Tuning a nanobody against a Campylobacter Sel1 repeat protein

The target is a Sel1 repeat family protein from Campylobacter concisus, and the sequence used here may be just one domain of it. The nanobody's site lies mostly on helices, with hydrophobic side chains flanked by charged ones.

Target sequence: MKKSILFLAFAVLSLSANWDENMQNCINKSDAKACESFTKKLSSECENKDKTSCFLYADMLGRGLGVEKDMVRSYEIFKSLCENGSSEACYELATNICKETA

Starting nanobody: QVQLQESGGGLVQPGGSLRLSCAASGLTFIILTMSWYRQAPGKERELVATTDSFFGNTQYADSVKGRFTISRDNAKNTVSLQMNSLKPEDTAVYYCNLFAYRRREYRFYWGQGTQVTVSS

Here is the predicted structure of the unmutated complex.
């Protein structure tokens, strides 16, 4: 696992944003309940065509965070985003195809 | 490299207004949140306002509700803070913050800060 985030004290954030707490706890702490909540919201917003939510949902599917791991569906979502102009989704396709673990 | 450029700070009298702006530049990334923090001398950095890029949520510190408005321009990766009815207690260095995804990593990115001084 790659440790790539410097943490600041988030006591102020946790007092002000419930949705932000689930996102932070899922992404930074891999908290299973937080991931279920966060990924469920992402899936719902992706159904509503929010491109950022679709990108993050595909990432969750690929990692199995808050949802059963599904690399095929993750790939298909990233492919669609890439074809529609997302350079970061294009990078994910190249990385995910060529690389599974270090 | 991701870079954040804050602008719009300065000296203003009580009751006045300022508009802070922060432009993000660099390689491609997916922005999850854009936020403003502030830090007065001798105090901890505190959240002032935050907005997400996907749920449509905004949130403000109680001390600025009704006076400050956060907004973003997704096309320009710019976040702004409209500060009205400024008080001496609002004096601080204001920092732009992003929480963003790039190259399979989620990271916080900070600007260098812009000074806001509210004084008679």
């Amino acid at each position: 696992m790659k440790k790539s985030i410097l943490f600041l004290a988030f006591a102020v954030l946790s007092l002000s944003a419930n949705w932000d707490e689930n996102m932070q706890n899922c992404i930074n702490k891999s908290d299973a309940k937080a991931c279920e909540s966060f990924t469920k919201k992402l899936s719902s917003e992706c159904e509503n065509k929010d491109k950022t939510s679709c990108f993050l949902y595909a990432d969750m599917l690929g990692r199995g965070l808050g949802v059963e791991k599904d690399m095929v569906r993750s790939y298909e979502i990233f492919k669609s985003l890439c074809e529609n102009g997302s350079s970061e989704a294009c990078y994910e396709l190249a990385t995910n195809i060529c690389k599974e673990t270090a | 490299q991701v870079q954040l450029q804050e602008s719009g700070g300065g000296l203003v009298q009580p009751g006045g207004s300022l508009r802070l702006s922060c432009a993000a530049s660099g390689l491609t990334f997916i922005i999850l949140t854009m936020s403003w923090y502030r830090q007065a001398p001798g105090k901890e950095r505190e959240l002032v306002a935050t907005t997400d890029s996907f749920f449509g949520n905004t949130q403000y510190a109680d001390s600025v509700k009704g006076r400050f408005t956060i907004s973003r321009d997704n096309a320009k990766n710019t976040v702004s803070l409209q500060m009205n009815s400024l008080k001496p207690e609002d004096t601080a260095v204001y920092y732009c913050n992003l929480f963003a995804y790039r190259r399979r990593e989620y990271r916080f990115y900070w600007g260098q800060g812009t000074q806001v001084t509210v004084s008679s």

Residues are numbered sequentially along each chain, not by an antibody scheme. At the start, the nanobody's CDR1 and CDR3 loops meet target Met23, Leu56 and Glu88, while CDR2 lies against target Trp19, Phe38 and Leu42. Every structure and binding outcome described here comes from computational prediction, not measurement.

The first trial, F55Y in CDR2, is predicted to bind far worse than the start. The binder's Phe55 rests against target Phe38, Lys41, Leu42 and Glu45. An added hydroxyl may be hard to accommodate there, but the variant cannot be placed reliably on the target, so the cause is uncertain.

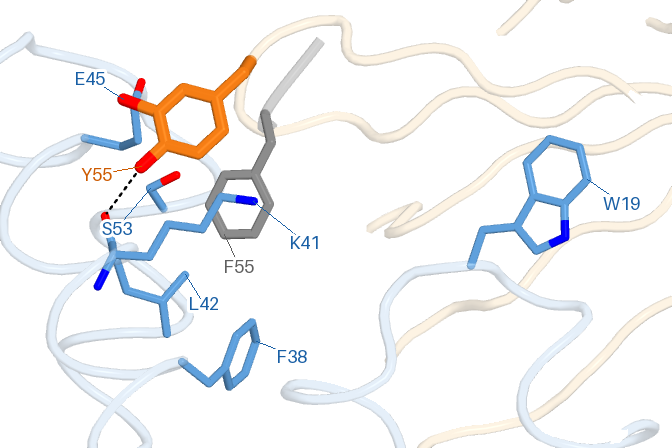
F55Y, with the old side chain in gray, the new one in orange, and target residues including Phe38, Lys41, Leu42 and Glu45 in blue. The close-ups each come from a single predicted structure, whose polar contacts are dashed; a bond that most other predictions lack is treated as absent in the text.

Y101W, in CDR3, also gives a far poorer predicted binder. The original tyrosine touches target Phe55, Asp59 and Glu88 and hydrogen bonds to Glu92. Tryptophan is bulkier and lacks the hydroxyl, and either difference could matter, though no dependable model of this complex emerges.

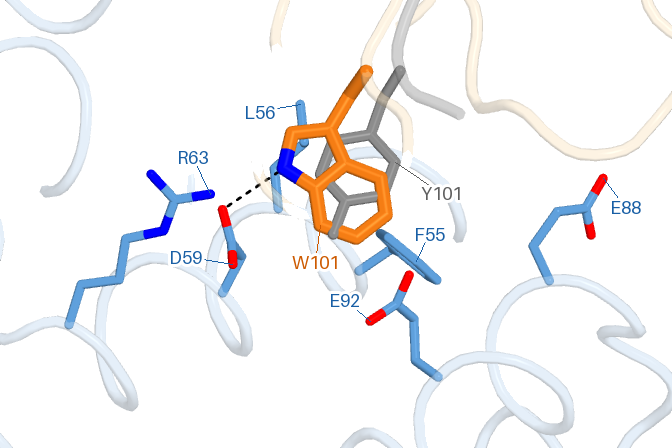
Y101W beside target Phe55, Asp59, Glu88 and Glu92.

With L32I in CDR1, predicted binding is about the same. Isoleucine, an isomer of leucine, keeps the hydrophobic contacts with target Met23 and Leu56, although some packing changes elsewhere. The starting design remains the running best.

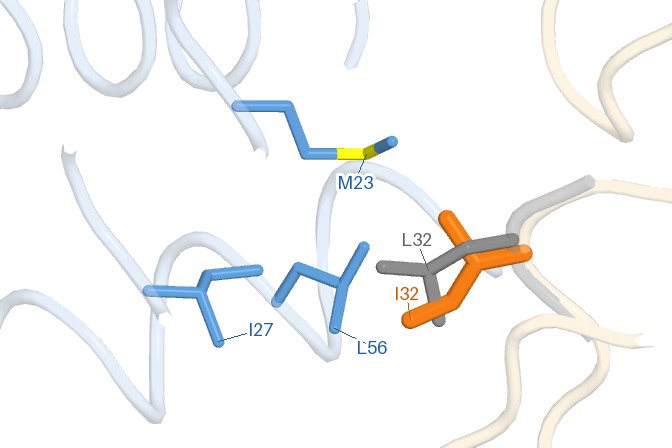
L32I beside target Met23, Ile27 and Leu56.

The CDR2 substitution D52Y is predicted to bind better and becomes the running best. Aspartate touches only target Trp19, whereas tyrosine also reaches Asp20 and Met23 and hydrogen bonds to the Asp20 backbone. Binder Thr33 loses its contact with Trp19. A large neutral ring plausibly suits this spot by covering more surface and removing a negative charge near the target's Asp20.

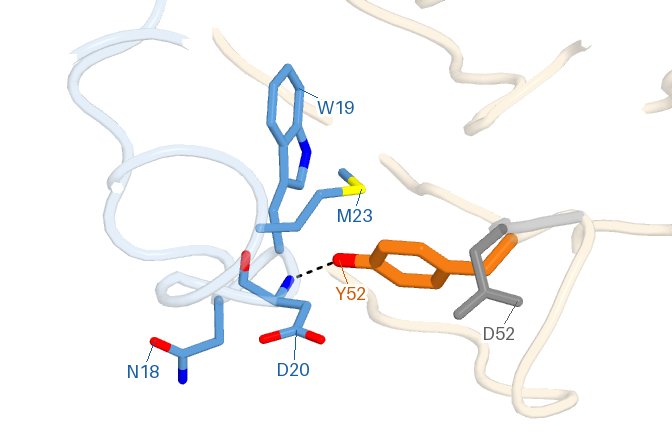
D52Y with target Asn18, Trp19, Asp20 and Met23.

On that background, I30P in CDR1 makes a far poorer predicted binder. Isoleucine lies against target Phe55 and Glu88, and proline keeps only Glu88. Binder Tyr101 gains a hydrogen bond to target Asp59, but the lost hydrophobic contact, or proline's constraint on the loop, seems to outweigh it.

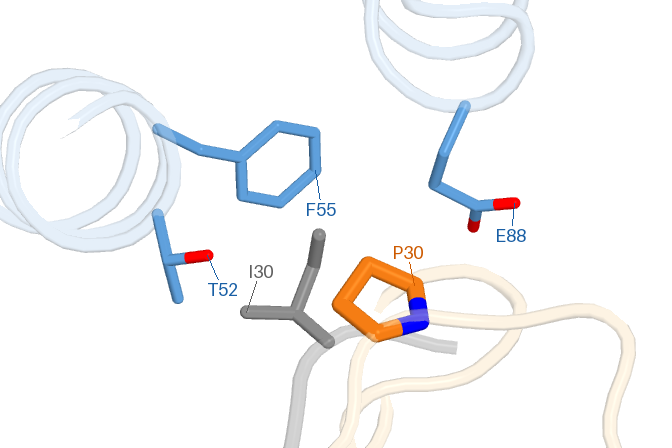
I30P near target Thr52, Phe55 and Glu88.

F54K, in CDR2, is predicted to bind worse. Phenylalanine nestles among target Met23, Phe38, Thr52 and Leu56, while lysine meets only Asp50. The neighboring binder Phe55 also loses touch with target Lys41. A charged side chain is probably a poor match for this largely nonpolar patch.

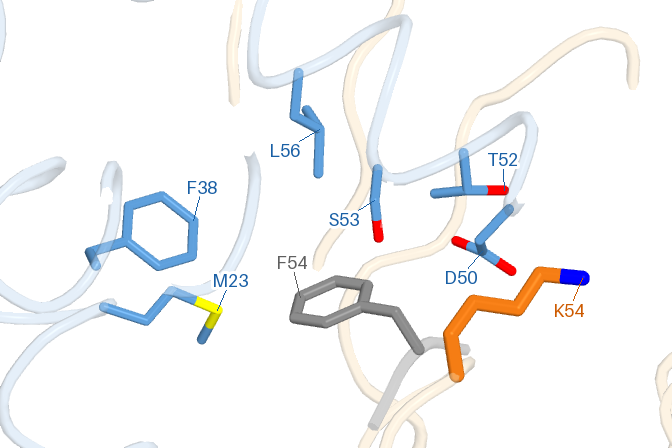
F54K with target Met23, Phe38, Asp50, Thr52 and Leu56.

R102Y in CDR3 leaves predicted binding essentially unchanged and is not kept. Both side chains only graze target Glu88, which suggests that this position contributes little to the interface.

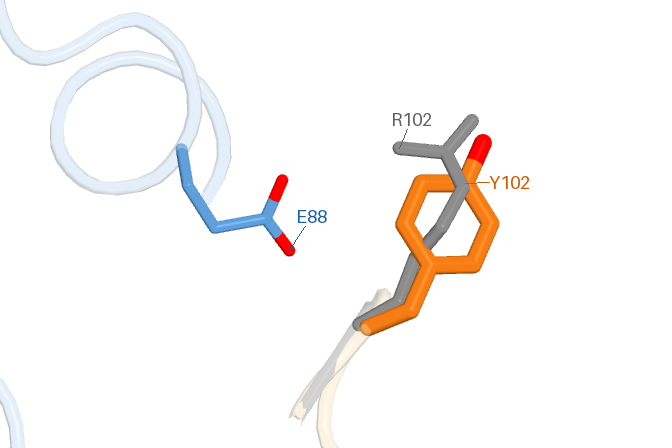
R102Y near target Glu88.

Back in CDR2, F54Y yields a better predicted binder and joins D52Y in the running best. The ring keeps target Met23, Phe38 and Leu56 and trades Thr52 for Leu42. Its hydroxyl hydrogen bonds to target Asp20, and its backbone to target Ser53. Elsewhere, binder Ile30 gains contact with target Leu56, and framework Leu47 with target Asn18. Unlike lysine, tyrosine appears to add polar bonding without giving up hydrophobic packing.

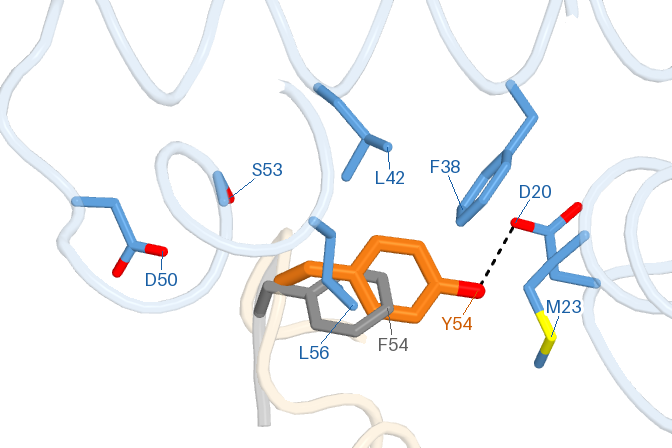
F54Y among target Asp20, Met23, Phe38, Leu42, Ser53 and Leu56.

The nanobody carrying T33Y in CDR1 is predicted to bind worse. Threonine only brushes target Met23, while tyrosine presses against it and hydrogen bonds to Gln24. However, binder Ile30 loses target Leu56 and binder Tyr54 loses target Leu42, so the larger ring may gain its contacts at their expense.

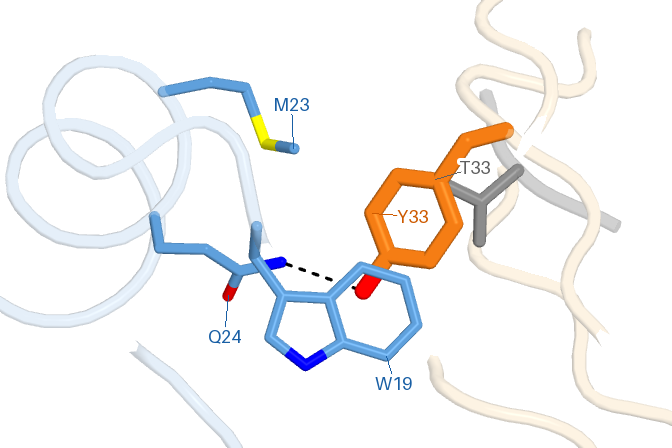
T33Y beside target Trp19, Met23 and Gln24.

I30Y, also in CDR1, is a far poorer predicted binder. Tyrosine keeps target Glu88 and picks up Thr52 but gives up Phe55 and Leu56. Both proline and tyrosine lose the target's Phe55, suggesting that isoleucine's fit against that ring matters.

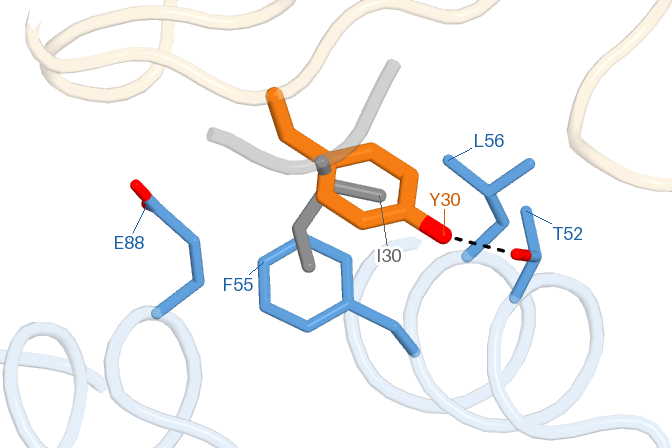
I30Y with target Thr52, Phe55, Leu56 and Glu88.

With L32F in the same loop, the design is predicted to bind far worse. Phenylalanine retains target Leu56 but exchanges Met23 for Thr52, and binder Ile30, Leu47 and Tyr54 all lose some packing. Since isoleucine is tolerated here, the likely problem is the ring's size and shape.

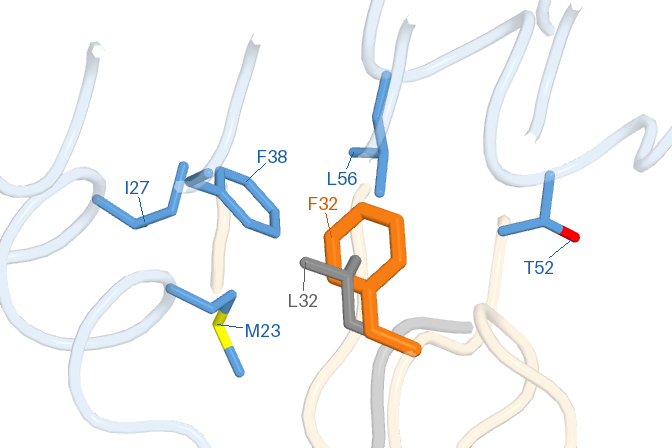
L32F among target Met23, Ile27, Thr52 and Leu56.

Q59W in CDR2 is predicted to bind about as well as the running best, and is left behind. Glutamine already touches target Trp19. Tryptophan adds target Asn18 while binder Leu47 loses it, which may amount to an even trade.

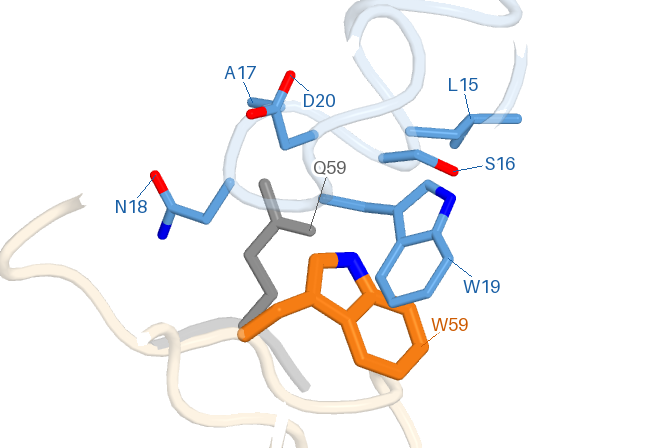
Q59W alongside target Ala17, Asn18 and Trp19.

S53F, another CDR2 substitution, produces a better predicted binder and is carried forward with D52Y/F54Y. The binder's serine sits against target Thr52, whereas phenylalanine only skims Asp50 and Thr52, and binder Ile30 loses target Leu56. These contacts do not explain the improvement.

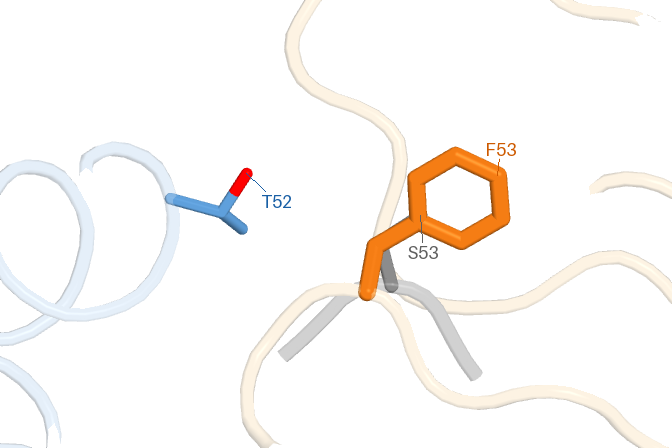
S53F near target Thr52.

Tried on this new running best, T33Y in CDR1 is predicted to bind far worse. Threonine's light touch on target Met23 gives way to packing against Asn18 and Met23, this time without a hydrogen bond to Gln24. The contacts offer no clear cause, but tyrosine is unfavorable in both backgrounds.

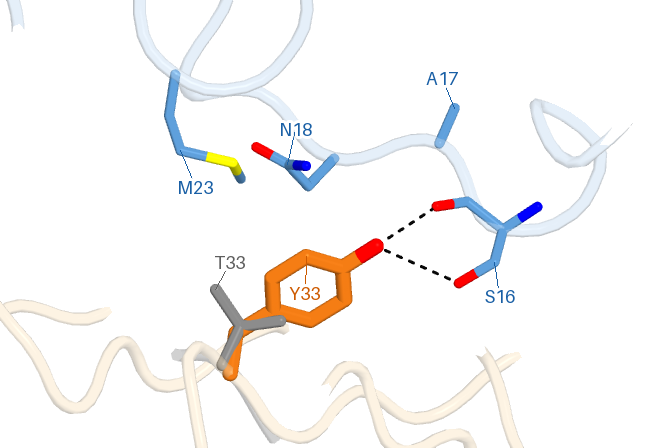
T33Y with target Ser16, Ala17, Asn18 and Met23.

F99L in CDR3 results in a far poorer predicted binder. Phenylalanine spans target Met23 and Ile27, while leucine scarcely reaches Met23. The nanobody shifts on the target: its Leu32 loses target Met23, and its Leu47 and Thr50 lose target Trp19, although other CDR2 contacts form. The ring may therefore help set the binding orientation.

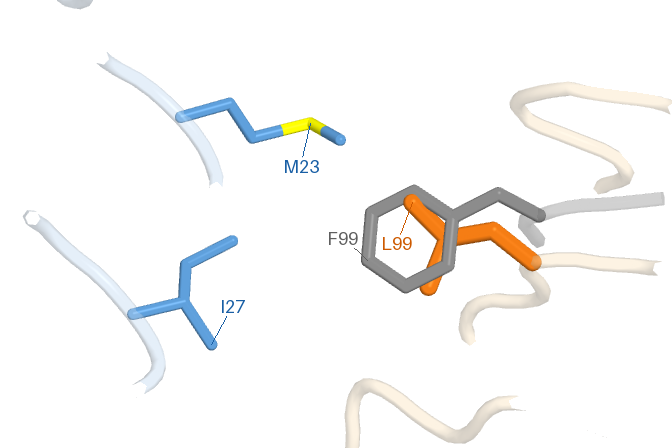
F99L beside target Met23 and Ile27.

L32F in CDR1, now with S53F present, is again predicted to bind far worse. Leucine contacts target Met23 and Leu56, but the variant has no trustworthy modelled position for comparison. The outcome is consistent with limited room here.

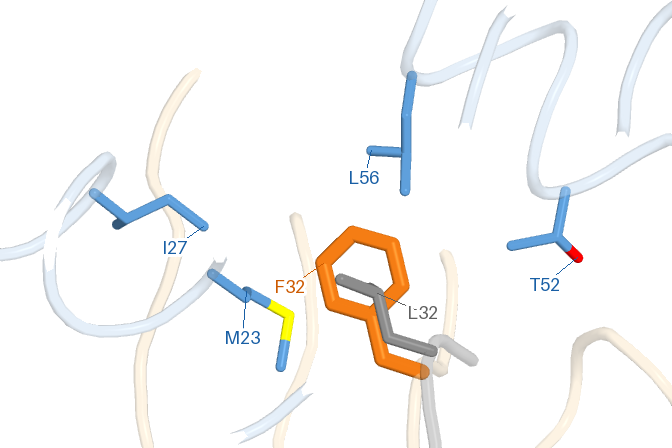
L32F near target Met23, Ile27, Thr52 and Leu56.

The best design overall is D52Y/S53F/F54Y, with three adjacent substitutions in CDR2. It is predicted to bind far better than the start, and its interface is modelled with confidence.

Final nanobody: QVQLQESGGGLVQPGGSLRLSCAASGLTFIILTMSWYRQAPGKERELVATTYFYFGNTQYADSVKGRFTISRDNAKNTVSLQMNSLKPEDTAVYYCNLFAYRRREYRFYWGQGTQVTVSS

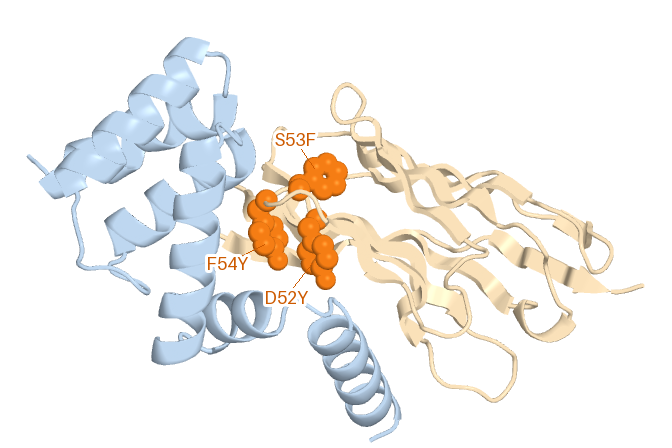
The final complex, with the target in pale blue, the nanobody in pale orange and the D52Y/S53F/F54Y side chains as orange spheres.

Against this target, the predictions favor close hydrophobic packing around its Met23, Ile27 and Leu56, supported by hydrogen bonds. Tyrosines at binder positions 52 and 54 combine packing and polar bonding: in the final model, Tyr52 bonds to the target backbone at Asn18 and Asp20, while Tyr54 covers the nonpolar patch and bonds to Asp20. Phenylalanine is favored at binder position 53, for unclear reasons.

The predictions also favor keeping the binder's branched aliphatic side chains, isoleucine at 30 and leucine or isoleucine at 32, along with its aromatic Phe55, Phe99 and Tyr101. Tyr101 hydrogen bonds to target Glu92. Binder Arg104 forms a salt bridge with that same glutamate and binder Tyr106 hydrogen bonds to target Asp59, though no trial tests either position. Binder positions 59 and 102 accept the aromatic replacements tried without a predicted gain.

The changes to avoid in the binder, by these predictions, are proline or tyrosine at 30, large rings at 32 and 33, lysine at 54, tyrosine at 55, leucine at 99 and tryptophan at 101. Several of these look conservative and some add contacts, so the models appear to reward a side chain that fits its own spot while leaving the surrounding packing intact.